The target was an EGF-like domain-containing protein from Scleractinia.

Target sequence: MKTFVSVCVLLCLVPEFHAAPKLTCIRSLKCPVMHQGCYVVDGLCRCDQALCCNNPFNYSTLESCLADNALQLEDPCKDDPCKNNGYCVQLMGQSSYRCDCYGTGYFGPHCHKKCPKDARKEIYSLKGQTEEHARSRKRYLMACL

Starting minibinder: VSSPYEGDPPPGTETTPEALRAYWREFVARKAARYRELVAAGDREAAEDLLVYMEVQRDDYLEDLRGLVAARAAGKKVVNFPPRPR

Structure prediction before any mutation:
């Protein structure tokens, strides 16, 4: 345990680099220039337009902003992992996905198993059980109700 | 029950433990109201289904919350992507 914790702490101890905030927009009736670009707020890219004498944006494109800041996460749903019209939901904080199979007639991690006729009975027999296998199966079968 | 997918954070924003907790509170409030409606209508089967559904949703919420806390501790930011159209 100590060895794994020590390695994790060392590997996670990197300087946190925050991208620069949007520059102050200098407004004047003498130079109302339309600028378009992107900047970082709260660690996320935002693209906008502004009438300023100066260009207040740190990036000219969303792609360049994402390259510096937000491309640490790939869209986990990009390869359409949910079958039979299942809805791909990005898991928060894990950079992976969960399939929402409600209304499809299918269940399972990818909505690929046909719902059993007695799904309600099986779900209720699993009610209140805390074992991981039982919780996982109940979770998947809920789509069949 | 209809699809439970509702109330996700706006695409392109960071999802934080605080944001998820706020969405959870609103989600529970909506489902509590729905439960009361089903009981008042005498639809006991739908009311019971909703309770089992909420047990599953709570488990998913707790798993996601743990993931967001771990990401923050690791100095990582979780950015939501637009959901696919249904």
């Amino acid at each position: 345990m100590k060895t794994f914790v020590s390695v994790c702490v060392l590997l996670c101890l990197v300087p946190e680099f925050h991208a620069a905030p949007k520059l102050t927009c200098i407004r004047s009736l003498k130079c109302p220039v339309m600028h378009q670009g992107c900047y970082v707020v709260d660690g996320l890219c935002r693209c906008d337009q502004a009438l300023c004498c100066n260009n207040p944006f740190n990036y000219s494109t969303l792609e360049s902003c994402l390259a510096d800041n937000a491309l640490q996460l790939e869209d986990p749903c990009k390869d359409d992992p949910c079958k039979n019209n299942g809805y791909c939901v990005q898991l928060m904080g894990q950079s992976s996905y969960r399939c929402d199979c409600y209304g499809t007639g299918y269940f399972g991690p990818h909505c690929h198993k046909k719902c059993p006729k007695d799904a309600r009975k099986e779900i209720y027999s699993l009610k209140g059980q805390t074992e991981e296998h039982a919780r996982s199966r109940k979770r998947y079968l809920m789509a069949c109700l | 029950v209809s699809s439970p997918y509702e109330g996700d954070p706006p695409p392109g924003t960071e999802t934080t433990p605080e944001a998820l907790r706020a969405y959870w509170r609103e989600f529970v409030a909506r489902k509590a109201a729905r439960y009361r409606e089903l009981v008042a209508a005498g639809d006991r089967e739908a009311a019971e289904d909703l309770l089992v559904y909420m047990e599953v949703q709570r488990d998913d919420y707790l798993e996601d919350l743990r993931g967001l806390v771990a990401a923050r501790a690791a100095g990582k930011k979780v950015v939501n992507f637009p959901p696919r159209p249904r």

All structures and effects on binding described here were predicted computationally, and none was measured.

The first variant, L20G, was predicted to impair binding. Leu20, in the binder's first helix, had rested against target Met92, and with glycine there the binder could not be placed reliably. Glycine removes the hydrophobic side chain and tends to destabilize helices, so either effect may have contributed. The starting sequence remained the working design.

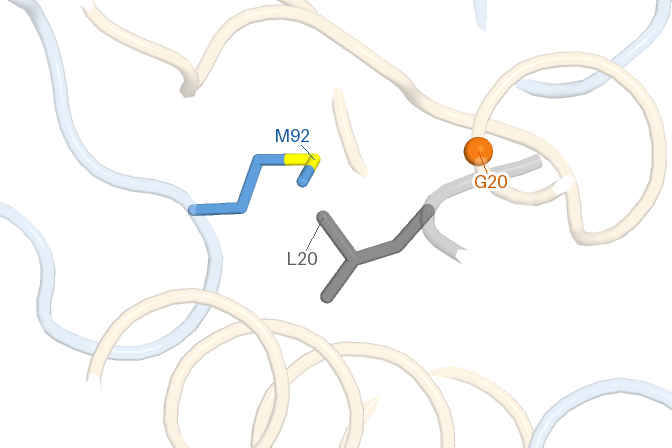
L20G beside target Met92, with the old side chain in gray, the new in orange and target residues in blue. Dashes in these pictures mark polar contacts in a single prediction; the text follows the consensus of the predictions, so the two can differ.

E14Y with A74L gave a predicted gain. Neither position had held a steady contact before. Now the binder's loop residue Tyr14 grazed target Met92, and Leu74 in its second helix grazed target Arg46. The binder resettled, bringing its Pro4, Tyr5 and Pro11 against target Leu145, Gly103 and Tyr87, respectively. That broader fit may have mattered more than either light touch. Both mutations entered the working design.

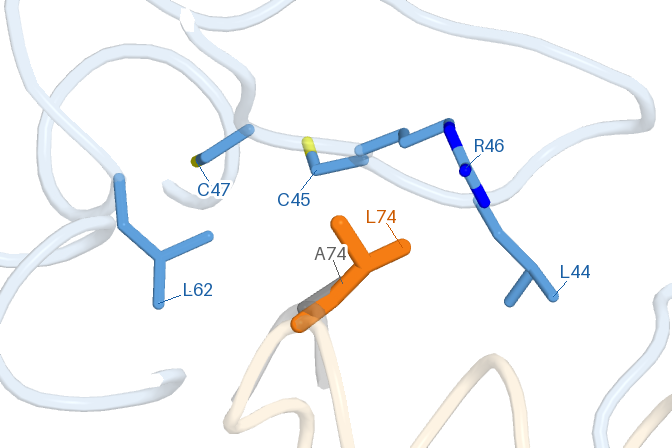
A74L near target Leu44, Arg46 and Leu62, with the old binder overlaid on the new pose.

Combining E48V and K76W produced a predicted loss, and neither was kept. In the binder's second helix, Glu48 had made a backbone hydrogen bond to target Tyr124, whereas valine only leaned against that residue. Binder Trp76 retained the loop's contact with target Leu44 and also reached Leu66, but the added nonpolar contact apparently did not compensate.

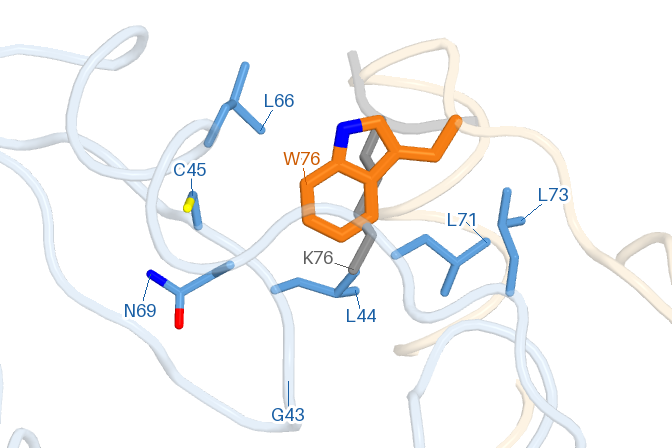
K76W among target Leu44, Leu66, Leu71 and Leu73.

A variant carrying Y5L, Q57S, V79L and N80L was predicted to impair binding. Binder Leu5 still met target Tyr102 but lacked tyrosine's contact with Gly103 and its hydrogen bond to the Leu145 backbone. The shorter binder Ser57 lost glutamine's hydrogen bond to target Tyr102. Leucines at binder positions 79 and 80 preserved the contacts with target Gln90 and Met92, making the first two mutations the likelier causes. All four were dropped.

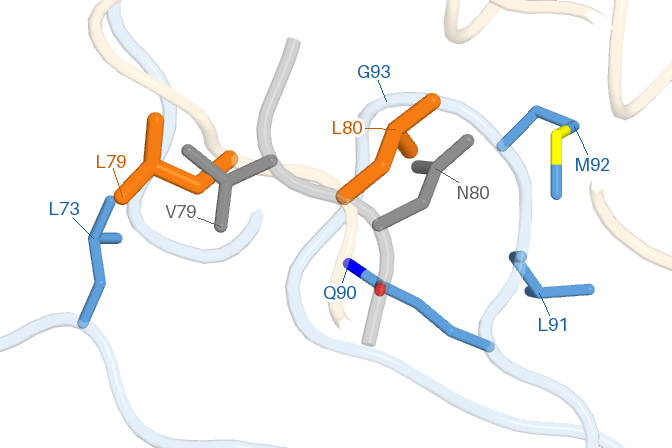
V79L and N80L alongside target Leu73, Gln90 and Met92.

V52Y alone led to a predicted loss. Val52, on the binder's second helix, had sat against target Tyr124 and Met142. Tyrosine kept Met142 but traded Tyr124 for target Lys138, and the backbones of binder Glu48 and Asp49 lost their hydrogen bonds to Tyr124. The ring was probably too bulky to fit without displacing the helix, and valine stayed.

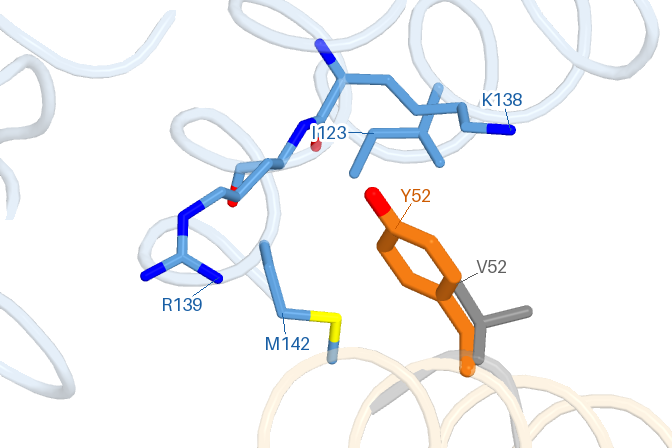
V52Y near target Ile123, Lys138 and Met142, with the old binder superimposed on the new pose.

Together, F81K and R84L were predicted to impair binding and were discarded. In the binder's C-terminal loop, Phe81 had covered target Leu73 through Pro76 and Gln90, while lysine only brushed Cys77, Cys88 and Gln90. Binder Arg84 had formed salt bridges with target Asp75 and Asp80, which leucine cannot do, and Leu84 lay against target Tyr87 instead. Aromatic packing and charge pairing disappeared at once, so their shares could not be separated.

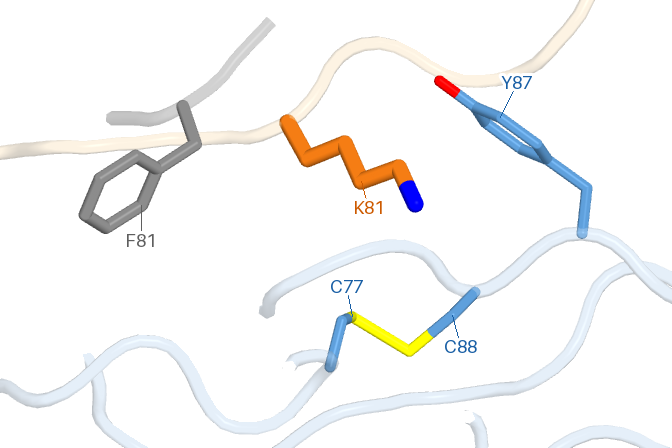
F81K with target Cys77, Tyr87 and Cys88, the old binder overlaid on the new pose.

For Y5V, P10D, D49Q and L74V, the result was a large predicted loss. No dependable bound arrangement emerged, leaving only the old contacts as clues. Binder Asp49 had paired with target Arg120 and hydrogen-bonded to Tyr124, and binder Tyr5 had engaged target Tyr102, Gly103 and Leu145. The binder's Pro10 and Leu74 had offered little direct contact, so disruption at positions 5 and 49 is plausible, although losing proline may also have loosened the loop. The working design was unchanged.

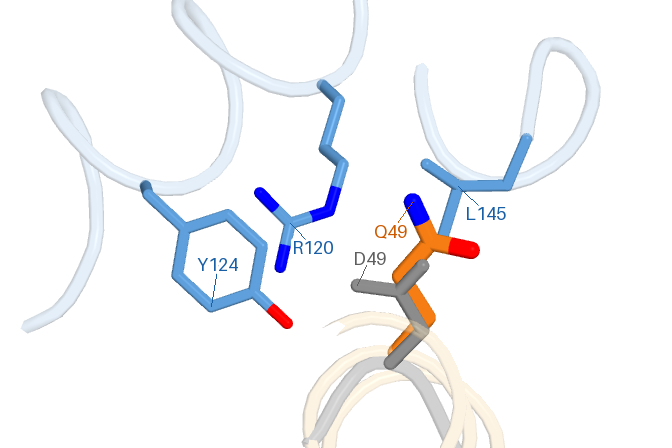
D49Q beside target Arg120, Tyr124 and Leu145, with the variant placed in the earlier design's pose.

Y5I by itself was predicted to impair binding. Isoleucine made no lasting contact, giving up target Tyr102, Gly103 and the hydrogen bond to the Leu145 backbone. This agreed with the variants containing leucine or valine here, and suggested that hydrophobicity cannot replace tyrosine's reach and hydrogen-bonding ability. The binder kept Tyr5.

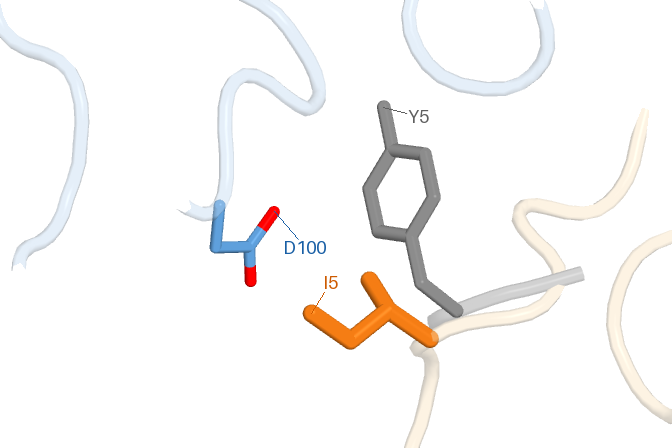
Y5I and target Asp100, with the old binder superimposed on the new pose.

On its own, K76W left predicted binding about the same and was not adopted. Tryptophan lay against target Leu44 as lysine had, so the larger ring seemed to add nothing. This pointed to E48V, or its combination with K76W, as the source of that pair's earlier loss.

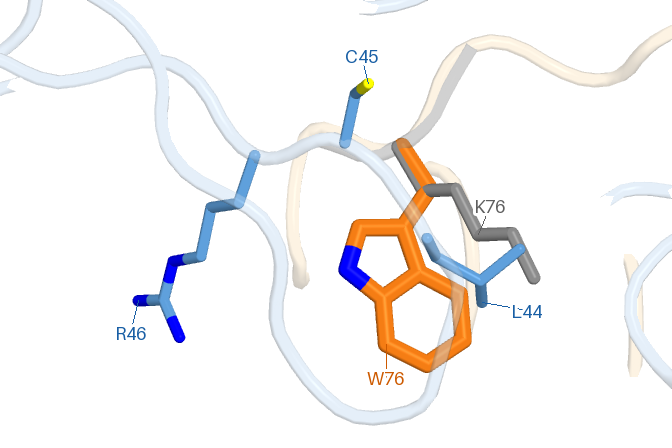
K76W by target Leu44, Cys45 and Arg46, with the old binder overlaid on the new pose.

D49E plus D60E brought a predicted loss. Both mutations lengthened an acidic side chain on the binder's second helix. Binder Glu49 retained the salt bridge to target Arg120 but lost the hydrogen bonds to Tyr124. Binder Asp60 had paired with both target Arg98 and Arg139, whereas glutamate paired only with Arg98. Although binder Glu63 picked up Arg139, the exact placement of the charges appeared to matter, and both aspartates were retained.

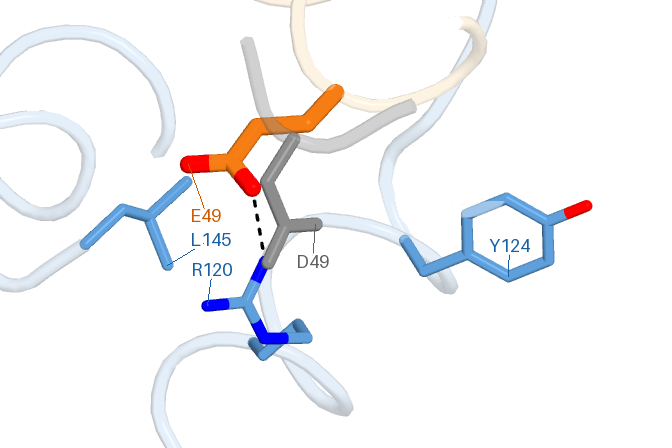
D49E facing target Arg120, Tyr124 and Leu145.

G75Y made essentially no difference to predicted binding. Neither residue at this binder loop position engaged the target steadily. As the binder moved, its Thr13 gained a hydrogen bond to target Gln90 while its Phe81 lost one, perhaps an even exchange. Glycine stayed in the working design.

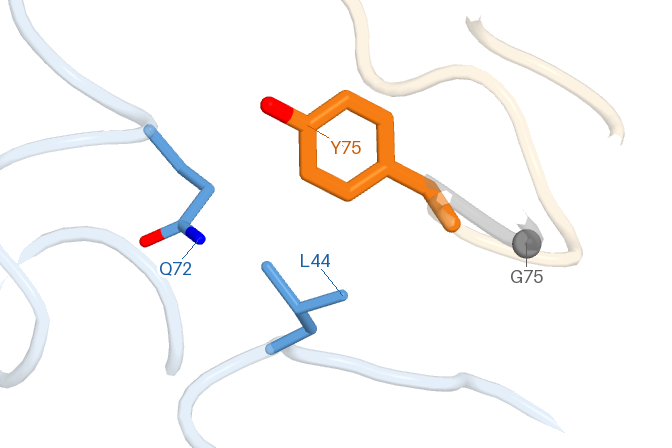
G75Y with target Leu44 and Gln72, the old binder superimposed on the new pose.

G12E was predicted to improve binding and was carried forward. Glycine had made no steady contact from the binder's N-terminal loop, and glutamate only skimmed target Met92, which hardly explains the result. Elsewhere, binder Val78 met target Gly93, binder Pro85 met target Tyr87, and the backbones of binder Arg86 and target Gly86 formed a hydrogen bond. Replacing a flexible glycine may have helped indirectly.

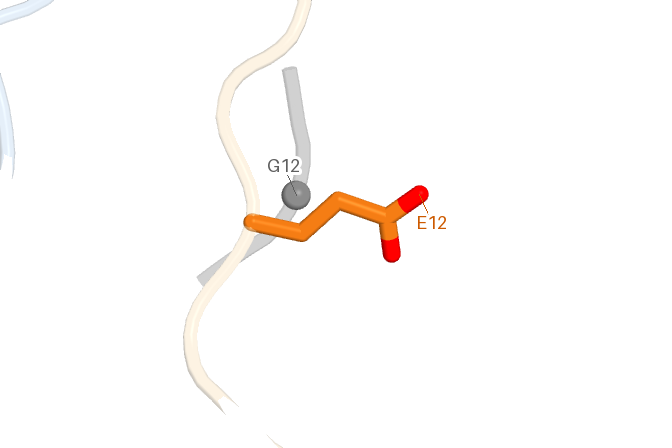
G12E with the old binder overlaid on the new pose and no target residue near enough to draw.

The combination of Y14P, L74A, F81V and P83S caused a large predicted loss and was set aside. Binder Pro14 still touched target Met92, and binder position 74 remained unengaged. The clearer changes were in the binder's C-terminal loop, where the small Val81 touched target Asp75 and Gln90 but missed Leu73 and Glu74. Binder Ser83 also gave up proline's contact with target Val89. A less rigid, more poorly packed loop could account for the loss, though contacts near the binder's N-terminus disappeared too.

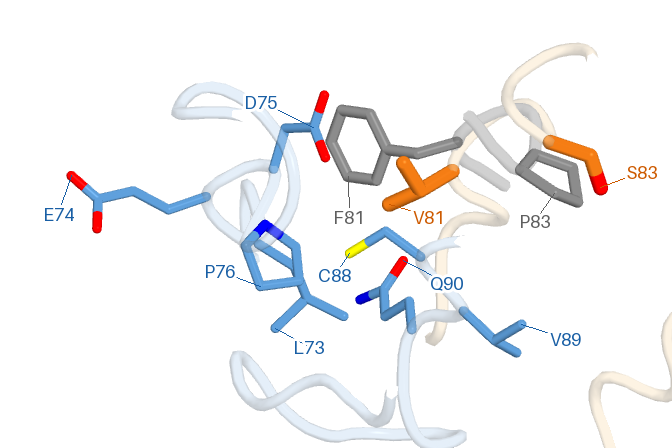
F81V and P83S near target Leu73, Asp75, Val89 and Gln90.

Pairing F81N with R84L was predicted to impair binding. Binder Asn81 hydrogen-bonded to target Gln90 and stayed against Asp75, but no longer covered Leu73 or Glu74. Binder Leu84 kept only a contact with target Cys77, losing the salt bridges to Asp75 and Asp80 and the hydrogen bonds to the Cys77 and Cys88 backbones. The new polar contact seemed a poor substitute, and the working design kept phenylalanine and arginine.

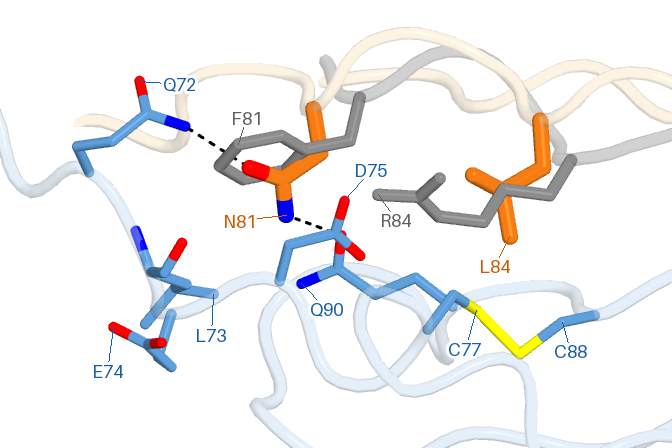
F81N and R84L beside target Leu73, Asp75, Cys77 and Gln90.

V52L yielded a predicted gain and joined the working design. Leucine preserved valine's contacts with target Tyr124 and Met142 and extended to Lys127, although binder Val56 moved off Met142. Read alongside V52Y, this suggested room for a slightly longer aliphatic side chain, provided that it stays against target Tyr124.

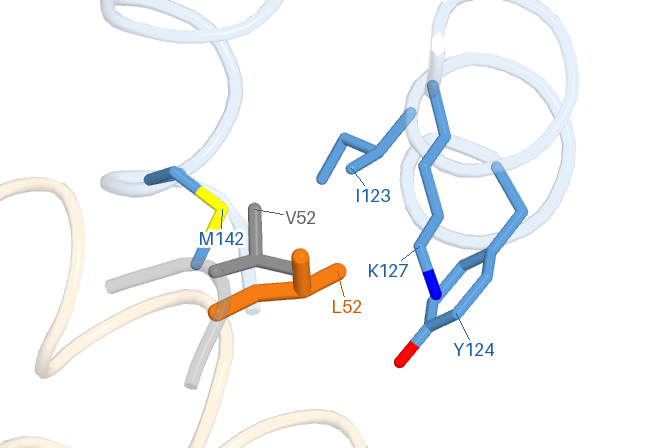
V52L among target Ile123, Tyr124, Lys127 and Met142.

Y14P, L52V, N80R and F81L together were predicted to impair binding severely, and none was retained. Binder Pro14 only grazed target Met92, Val52 gave up target Lys127, and Arg80 merely brushed target Gln90. Binder Leu81 touched target Asp75 and Gln90 but left Leu73, Glu74 and Pro76 uncovered. The salt bridge from binder Asp60 to target Arg98 also broke. Reversing V52L probably contributed, and every variant replacing binder Phe81 had fared worse, though always with other mutations present.

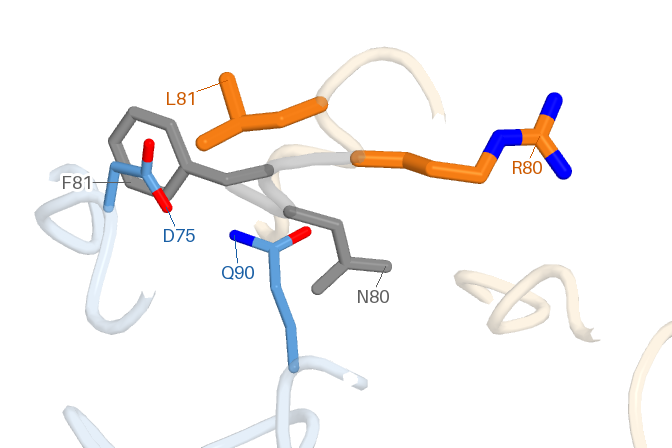
F81L and N80R near target Asp75 and Gln90, with the old binder superimposed on the new pose.

With L74A alone, predicted binding was essentially unchanged, and the working design kept leucine. Binder Leu74 had no steady partner by this stage, and alanine made only a glancing contact with target Lys22. This hinted that E14Y had driven the earlier paired gain, although the surrounding sequence had since changed.

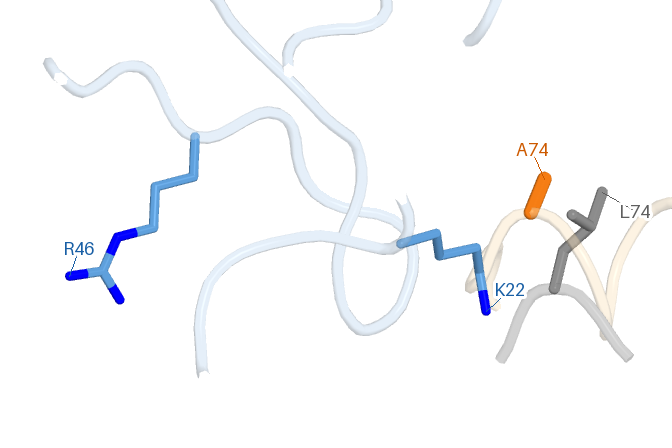
L74A with target Lys22 and Arg46.

A variant with T15P, E45Q, L74A and K77L was predicted to improve binding and became the working design. On the binder's second helix, Gln45 gave up glutamate's salt bridge to target Arg120 but stayed against it and added a hydrogen bond to Tyr124. Previously unengaged loop positions also found partners, as binder Leu77 settled on target Gly43 and binder Pro15 lightly touched target Leu44. Binder Ala74 had no steady contact. The new hydrogen bond, the nonpolar contact and a stiffer loop could each have helped, but none was tested alone.

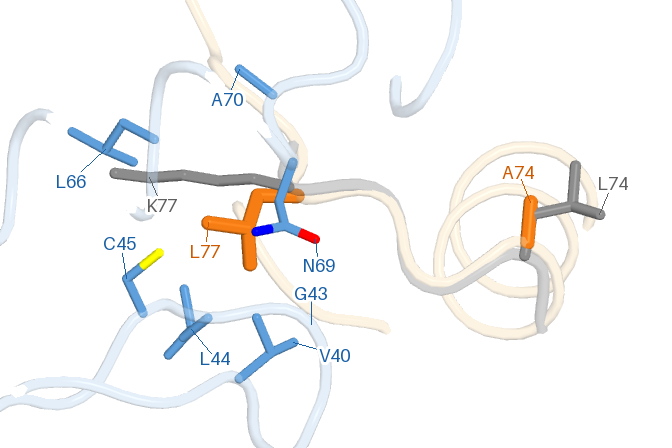
K77L and L74A near target Val40, Gly43, Leu44 and Ala70, with the old binder overlaid on the new pose.

That variant was the best overall, with a large predicted gain over the start and a confidently modelled interface. It carried G12E, E14Y, T15P, E45Q, V52L and K77L, with position 74 back at its original alanine.

Final minibinder: VSSPYEGDPPPETYPTPEALRAYWREFVARKAARYRELVAAGDRQAAEDLLLYMEVQRDDYLEDLRGLVAARAAGKLVVNFPPRPR

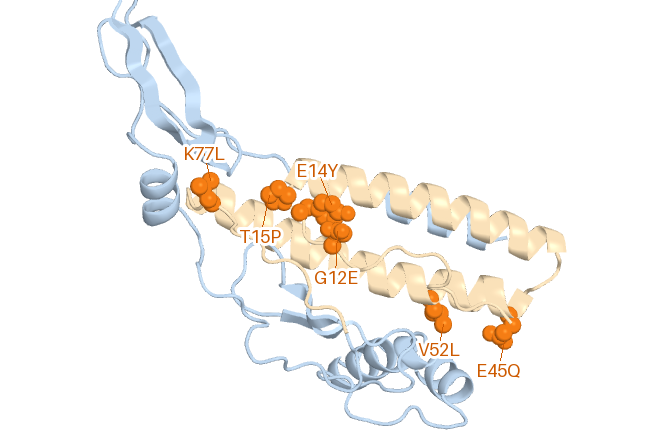
The whole final complex, with the target in pale blue, the binder in pale orange and side chains that differ from the start as orange spheres.

For this target, the predictions favored a second helix combining short acidic side chains with moderately sized hydrophobic ones. Binder Asp49 suited target Arg120 and Tyr124, binder Asp60 suited target Arg98 and Arg139, and binder Leu52 fitted against target Tyr124, Lys127 and Met142. Target Met92 was surrounded by the binder's Tyr14, Leu20 and Leu68, among others. In the binder's loops, the preferred residues were tyrosine at 5 for target Tyr102 and Leu145, a broad aromatic ring at 81 for target Leu73 through Pro76, and arginine at 84 for target Asp75 and Asp80.

Single mutations argued against isoleucine at binder position 5, glycine at 20 and tyrosine at 52, and favored glutamate over glycine at 12. With less certainty, combined mutations argued against lengthening the aspartates at 49 and 60 or replacing binder Phe81 and Arg84. Extra aromatic bulk at binder positions 75 and 76 offered no predicted benefit.